# Mutations in a minibinder directed at PhnG

A tryptophan on a β-strand distinguishes the site examined here on PhnG, a bacterial phosphonate metabolism protein. Nonpolar and charged strand residues surround it, with helices alongside. The binder was a 65-residue minibinder with four strands. All structures and binding outcomes were computed, and none was measured.

Target sequence: MPALHTSDPHTEQHTERRRRWMGVLAKAAPDEVAAAWQRLAPKPAYELLRRPETGLVMVRGRTGGDGAPFNLGEMTVTRCSVRLEGGAVGHAWVAGRRADHAERAAVLDALMQDPARHAAVAPEIDRLEAAMATRRDRAAREAAATRVDFFTMVRGED

Starting binder sequence: GLVMTAYFLDKDGKEISDPKNFVLTSVDPAATPDEDGDRAYFDATATNKKTGKTYKALLELKEED

Initially, the binder's first strand formed backbone hydrogen bonds with target R60, while binder A31, P33, A40 and L61 lay against target W93. Each step mutated the baseline, meaning the best design up to that point. Mutations always refer to the binder.

## Step 1: F22Q, D34P and E63S

Binder F22, on strand 2, grazed target L72, loop residue D34 had no stable contact, and E63, on strand 4, formed a salt bridge with target R79. The triple mutant was predicted to bind worse and was discarded. Q22 and P34 behaved like their predecessors, but S63 lost the bridge. Binder K20 gained target F70, while binder S17 lost its backbone bond to target G64. The missing charge pair may have mattered, although no mutation was isolated.

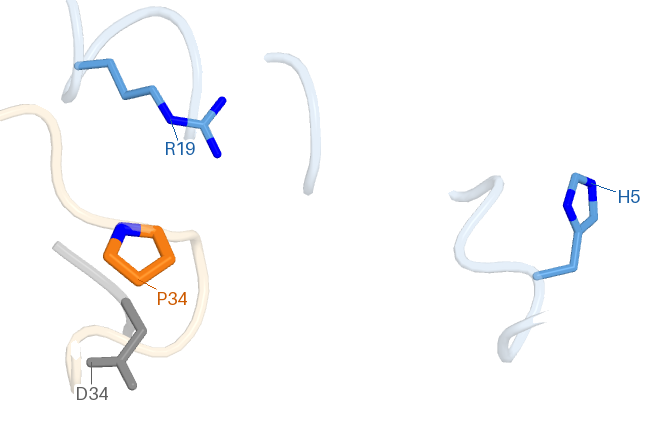
D34P near target H5 and R19, with the old side chain gray, the new one orange and target residues blue. Throughout, dashed lines are the polar contacts of just the one model drawn; the text follows the consensus of the predictions, so the two can differ.

## Step 2: L58F

Binder L58, on strand 4, made no lasting contact with the target. With phenylalanine there, predicted affinity was essentially unchanged, and the baseline stood. Binder F42 picked up target V77, but F58 itself remained unengaged, so its ring probably had little to offer.

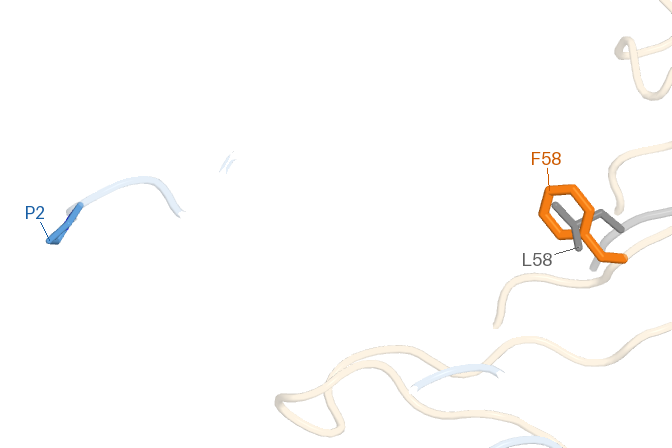
L58F shown with target P2.

## Step 3: A40R

Binder A40, on strand 3, rested against target W93. Arginine came out behind in the prediction and was dropped. R40 still contacted the tryptophan, and binder F42 gained target V77 and V94. A long, charged side chain may have been hard to accommodate where a methyl group had sufficed.

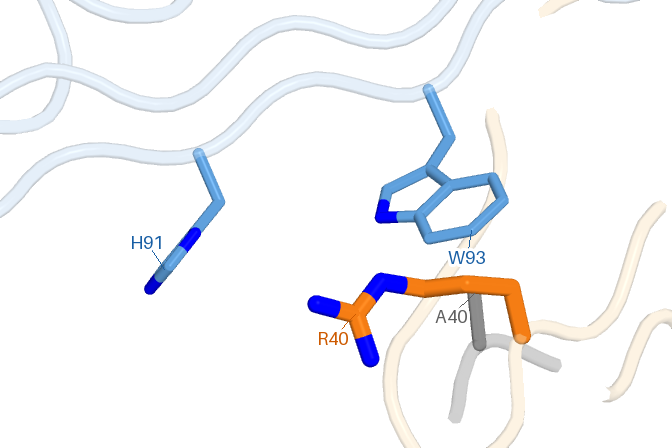
A40R beside target H91 and W93.

## Step 4: L2W

Binder L2, on strand 1, packed against target V57. Tryptophan was predicted to stabilize the complex and entered the baseline. W2 kept V57 and extended over target E53, T54, G55, V77, R79 and W93. Elsewhere, binder L24 met target L72, and the backbones of binder E35 and D36 bonded to target R18 and H91, respectively. The broad indole ring presumably covered sheet surface that leucine could not reach.

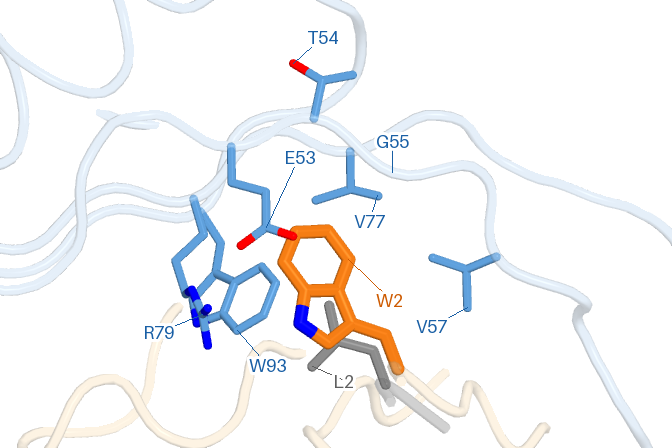
L2W among target E53, T54, G55, V57, V77, R79 and W93.

## Step 5: D28Q

Binder loop residue D28, initially paired with target K27, had no persistent contact in this baseline. Glutamine left predicted binding about level and was not retained. Q28 also found no partner, and binder W2 lost target T54. The negative charge seemed dispensable in this setting.

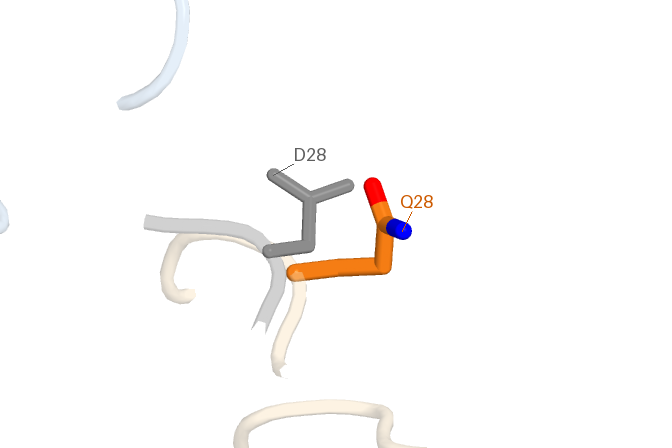
D28Q, with no target residue near enough to be drawn.

## Step 6: P19T

Binder P19 lay in a loop against target R62 and F70. The threonine variant roughly tied with the baseline in the prediction, so proline stayed. T19 replaced the packing with a hydrogen bond to the backbone of target R62, apparently an even exchange.

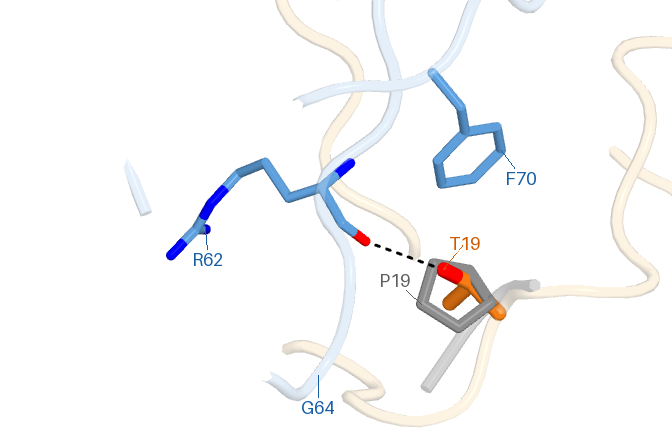
P19T near target R62, G64 and F70.

## Step 7: F42I

Binder F42, on strand 3, contacted target M75 and V77. Predicted affinity fell with isoleucine, which was rejected. I42 reached only M75, and the backbone of binder G37 lost its bond to target R50, although binder Y7 and L9 gained contacts at the target's N-terminus. The shorter, branched side chain likely fitted this nonpolar patch less well than the flat ring.

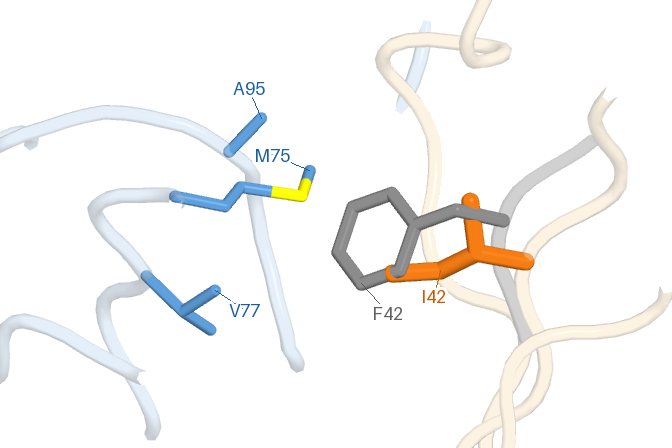
F42I facing target M75, V77 and A95.

## Step 8: P33V

Binder loop residue P33 packed against target M22 and W93. The valine variant was predicted to bind better and became the baseline. V33 kept both partners. Binder Y7 met target M1 and P2, binder L9 met target M1, and binder L59 lost target V59. These contacts did not clearly explain the gain, though removing proline's backbone constraint may have let the loop settle.

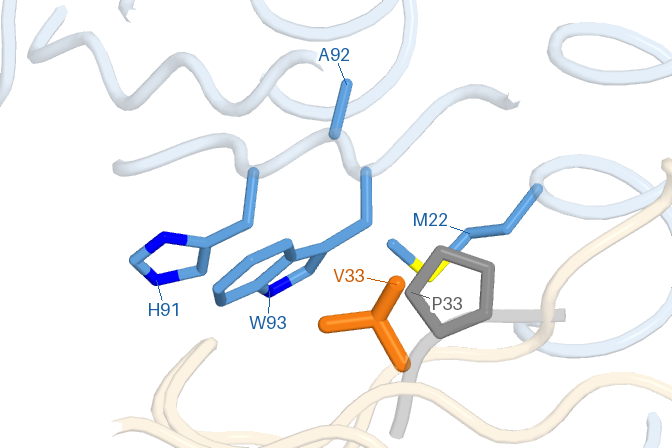
P33V with target M22, H91, A92 and W93.

## Step 9: K20R, L24F and A30G

Binder K20, in a loop, brushed target F70, and L24, on strand 2, lightly touched target V59 and L72. Binder loop residue A30 lay against G23 and K27 of a target helix. Predicted affinity rose, and all three mutations were carried forward.

R20 and F24 now packed against the residues their predecessors had only grazed. Backbone-to-backbone hydrogen bonds appeared from binder P29, G30 and A31 to target A95, A26 and W93, respectively. Binder T32 gained target M22, while Y7 and L9 released the target's N-terminus. Fuller packing and a closer loop could both have helped, and this step alone could not separate them.

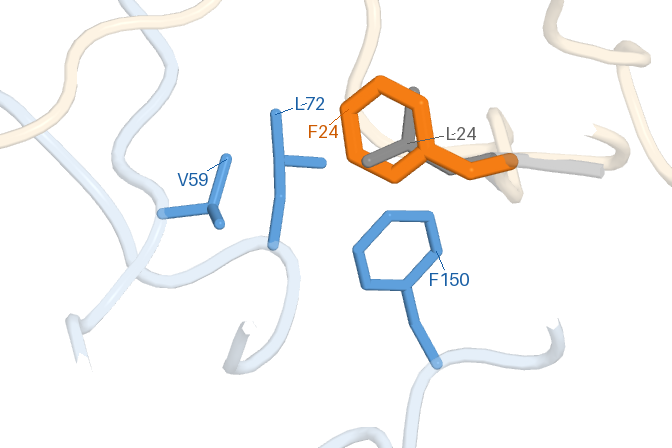
L24F near target V59, L72 and F150, with the old binder superimposed on the new pose.

## Step 10: D43S

Binder D43, on strand 3, formed a salt bridge with target K27. Serine made little difference to predicted binding, and the baseline was kept. S43 only skimmed the lysine. The bridge evidently added little, perhaps because water competes well for such charges.

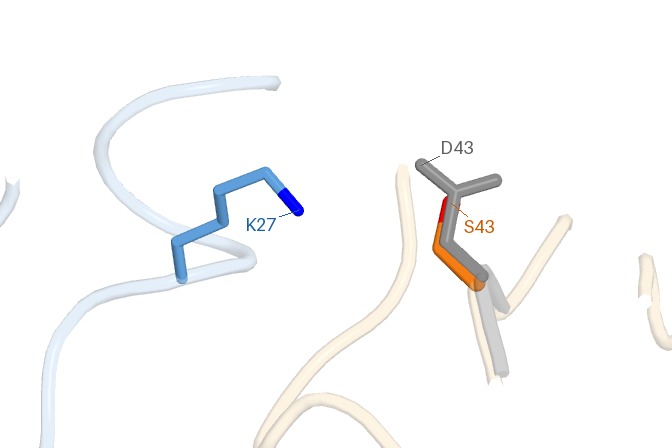
D43S beside target K27.

## Step 11: F42Y

Binder F42 by now contacted target M75, V77, W93, V94 and A95. Tyrosine was predicted to destabilize the complex greatly and was discarded. Y42 retained only M75, and the backbone bonds of binder residues 29–31 disappeared. Binder T32 gained target R19, and L61 gained target V57. The hydroxyl probably lacked room or a polar partner. Together with isoleucine, it suggested a pocket selective for both shape and nonpolar character.

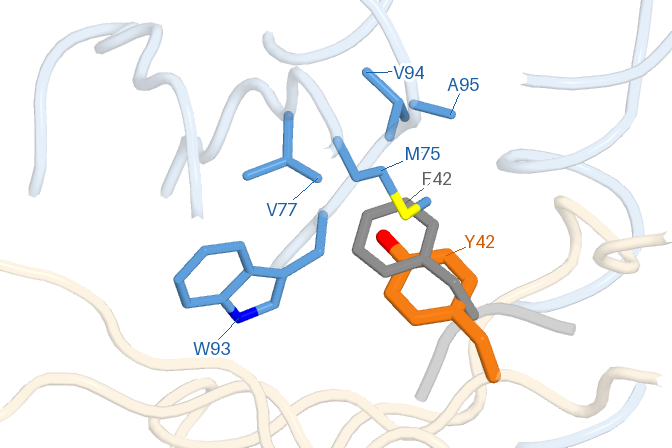
F42Y among target M75, V77, W93, V94 and A95.

## Step 12: G30A

Binder G30 formed a backbone hydrogen bond with target A26. Restoring alanine put the design far behind in the prediction, so glycine remained. A30 returned to target G23 and K27, the backbone bonds of residues 29–31 were lost, and binder T32 traded target M22 for R19. A single methyl group apparently held the loop away or disfavored its conformation. This reversal supported a real contribution from glycine in step 9.

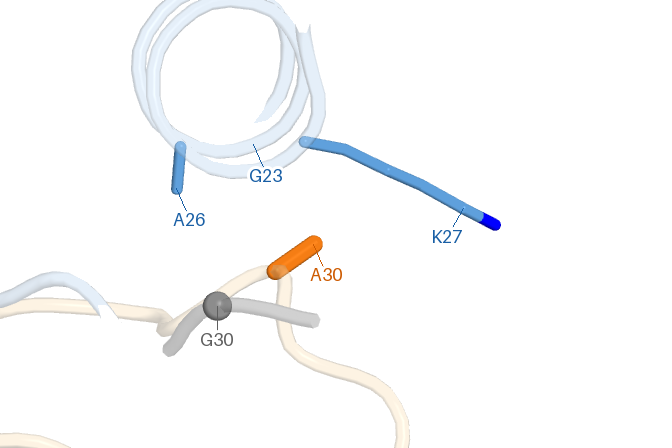
G30A near target G23, A26 and K27, with the old binder superimposed on the new pose.

## Step 13: E35P

Binder loop residue E35 made glancing contact with target T11, T15, R18 and H91. The proline variant was predicted to bind much worse and was set aside. P35 grazed only R18 and H91, while binder G30 and A31 lost their backbone bonds and T32 left target M22. The disturbance suggested that position 35 helped shape the loop despite its light contacts.

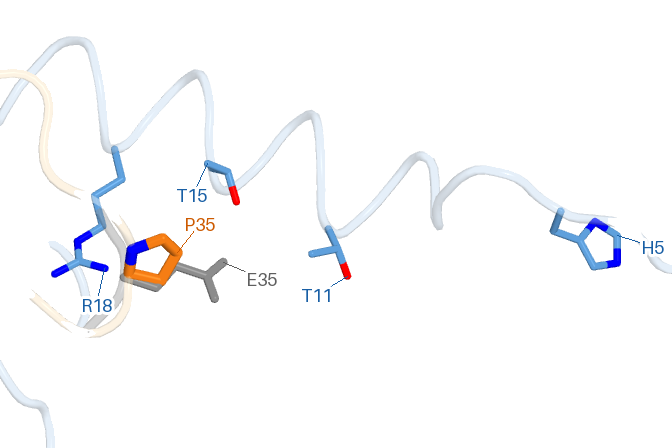
E35P with target H5, T11, T15 and R18.

## Step 14: A6Q, T25E and D36T

Binder A6, on strand 1, paired its backbone with that of target R60. T25, on strand 2, brushed target R147 and V148, and the backbone of loop residue D36 bonded to target R50. Predicted affinity fell sharply, and none of the mutations was kept. The binder shifted on the target. Q6 preserved its bond and added target L72, E25 had no stable partner, and the T36 backbone bonded to target H91 instead. The loss could not be assigned to any one mutation.

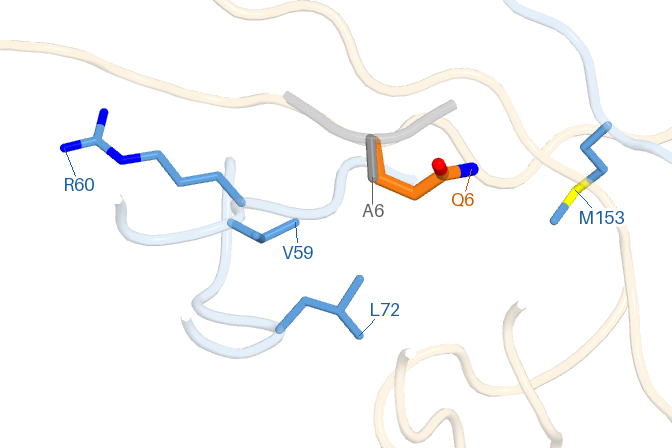
A6Q near target V59, R60, L72 and M153.

## Step 15: A40V

Binder A40 still sat against target W93. Valine came out far behind in the prediction and was not adopted. V40 kept that contact, and binder A31 and L61 gained packing on target W93 and V57, respectively. However, binder W2 lost target E53 and G55, and P29 lost target K27. Since charged arginine and nonpolar valine both fared worse than alanine, limited space was the likeliest common cause.

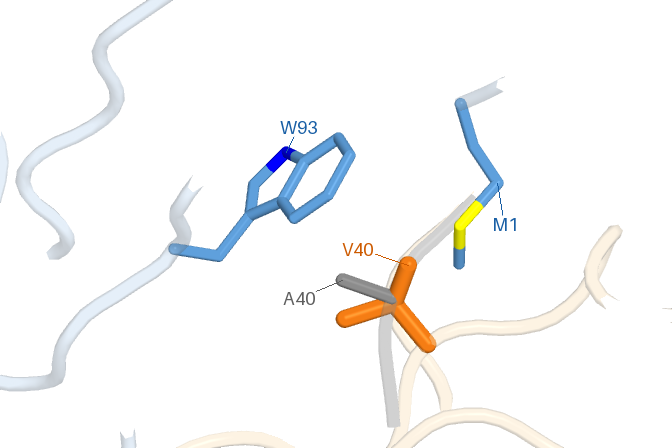
A40V with target M1 and W93.

## Step 16: M4R

Binder M4, on strand 1, packed against target V59 and M75 and paired its backbone with that of target R60. Arginine was predicted to destabilize the complex severely, so methionine stayed. R4 contacted only target V57, losing both the original packing and the backbone bond. Binder V27 gained target F151, and L61 gained target V57. A charge was probably ill suited to this nonpolar surface and disturbed the strand pairing.

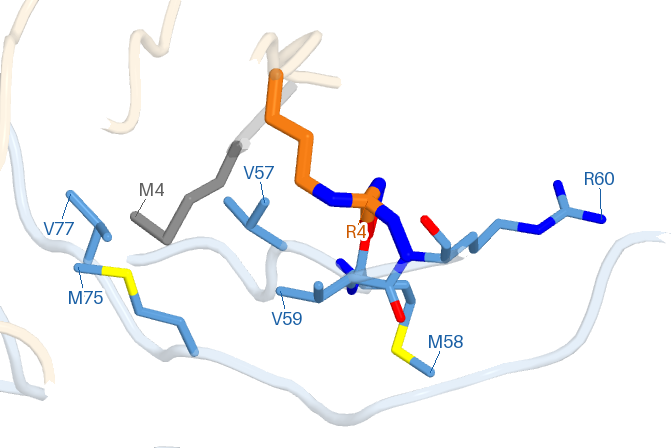
M4R among target V57, M58, V59, R60, M75 and V77.

## Step 17: R20Q, D43S and L59A

Binder R20 lay on target F70, D43 paired with target K27, and L59, on strand 4, grazed target V59 and M75. The combination was predicted to bind far worse and was rejected. None of the new residues held a stable contact, and the binder moved. Its T5 side chain and the backbones of A6 and F8 engaged target R62, while binder S17, G30 and A31 lost their backbone bonds. Because D43S alone had been neutral, R20Q, L59A or the combination was more likely responsible.

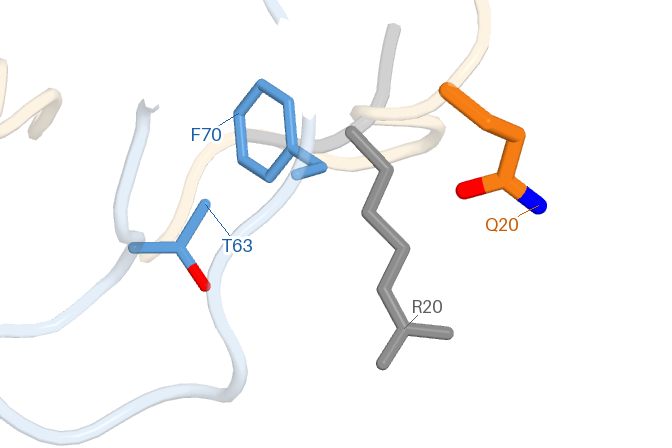
R20Q near target T63 and F70.

## Step 18: E35Y

Binder E35 lightly touched target T11, T15, R18 and H91. With tyrosine, predicted affinity dropped steeply, and the baseline was retained. Y35 packed against target T11 and bonded through its backbone to target R18. Binder A31 gained packing on target W93, but G37 lost its backbone bond to that residue. The contacts did not fully explain the decline. Both tyrosine and proline removed a negative charge near target R18 and altered the loop's bonds, and either effect might have mattered.

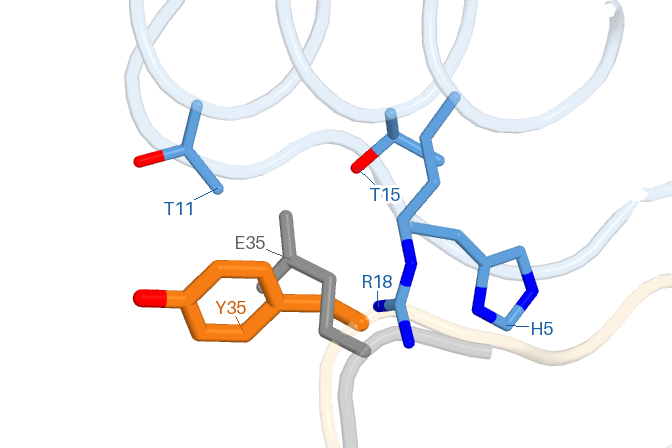
E35Y with target H5, T11, T15 and R18.

## Final design

The best design was the baseline established in step 9, carrying L2W, K20R, L24F, A30G and P33V. It was predicted to bind far better than the starting binder, and its interface was modelled with confidence.

Final binder sequence: GWVMTAYFLDKDGKEISDPRNFVFTSVDPGATVDEDGDRAYFDATATNKKTGKTYKALLELKEED

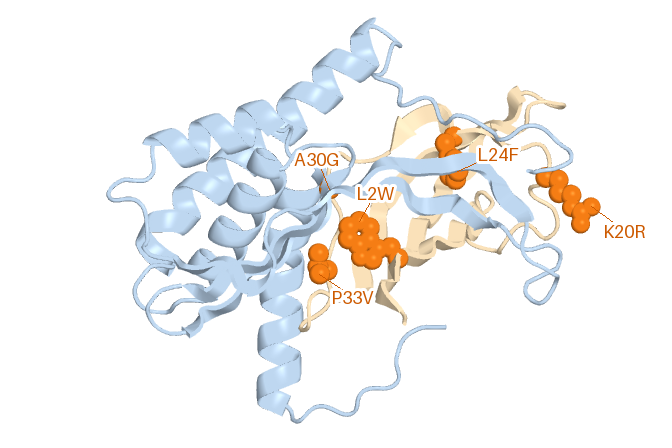
The final complex, with the target pale blue, the binder pale orange and side chains that differ from the start as orange spheres.

## What the predictions favored against PhnG

The predictions favored closely fitted nonpolar side chains on the target's sheet. These were a broad tryptophan at binder position 2, spanning target V57, V77 and W93, methionine at 4 on target V59 and M75, and phenylalanine at 42 in the patch bounded by target M75, V77 and A95. Binder position 40 did best with a small alanine against target W93. Binder R20 and F24 added packing on target F70 and on V59 and L72, respectively, although neither was tested alone.

Backbone hydrogen bonds also carried the modelled interface, from binder residues 4 and 6 to target R60 and from residues 29–31 to target A95, A26 and W93. That loop favored glycine at 30, valine over proline at 33, and glutamate at 35. Binder positions 19, 28, 43 and 58 tolerated the single substitutions tried.

The predictions argued against a positive charge at binder position 4, added bulk at 30 or 40, isoleucine or tyrosine at 42, and proline or tyrosine at 35.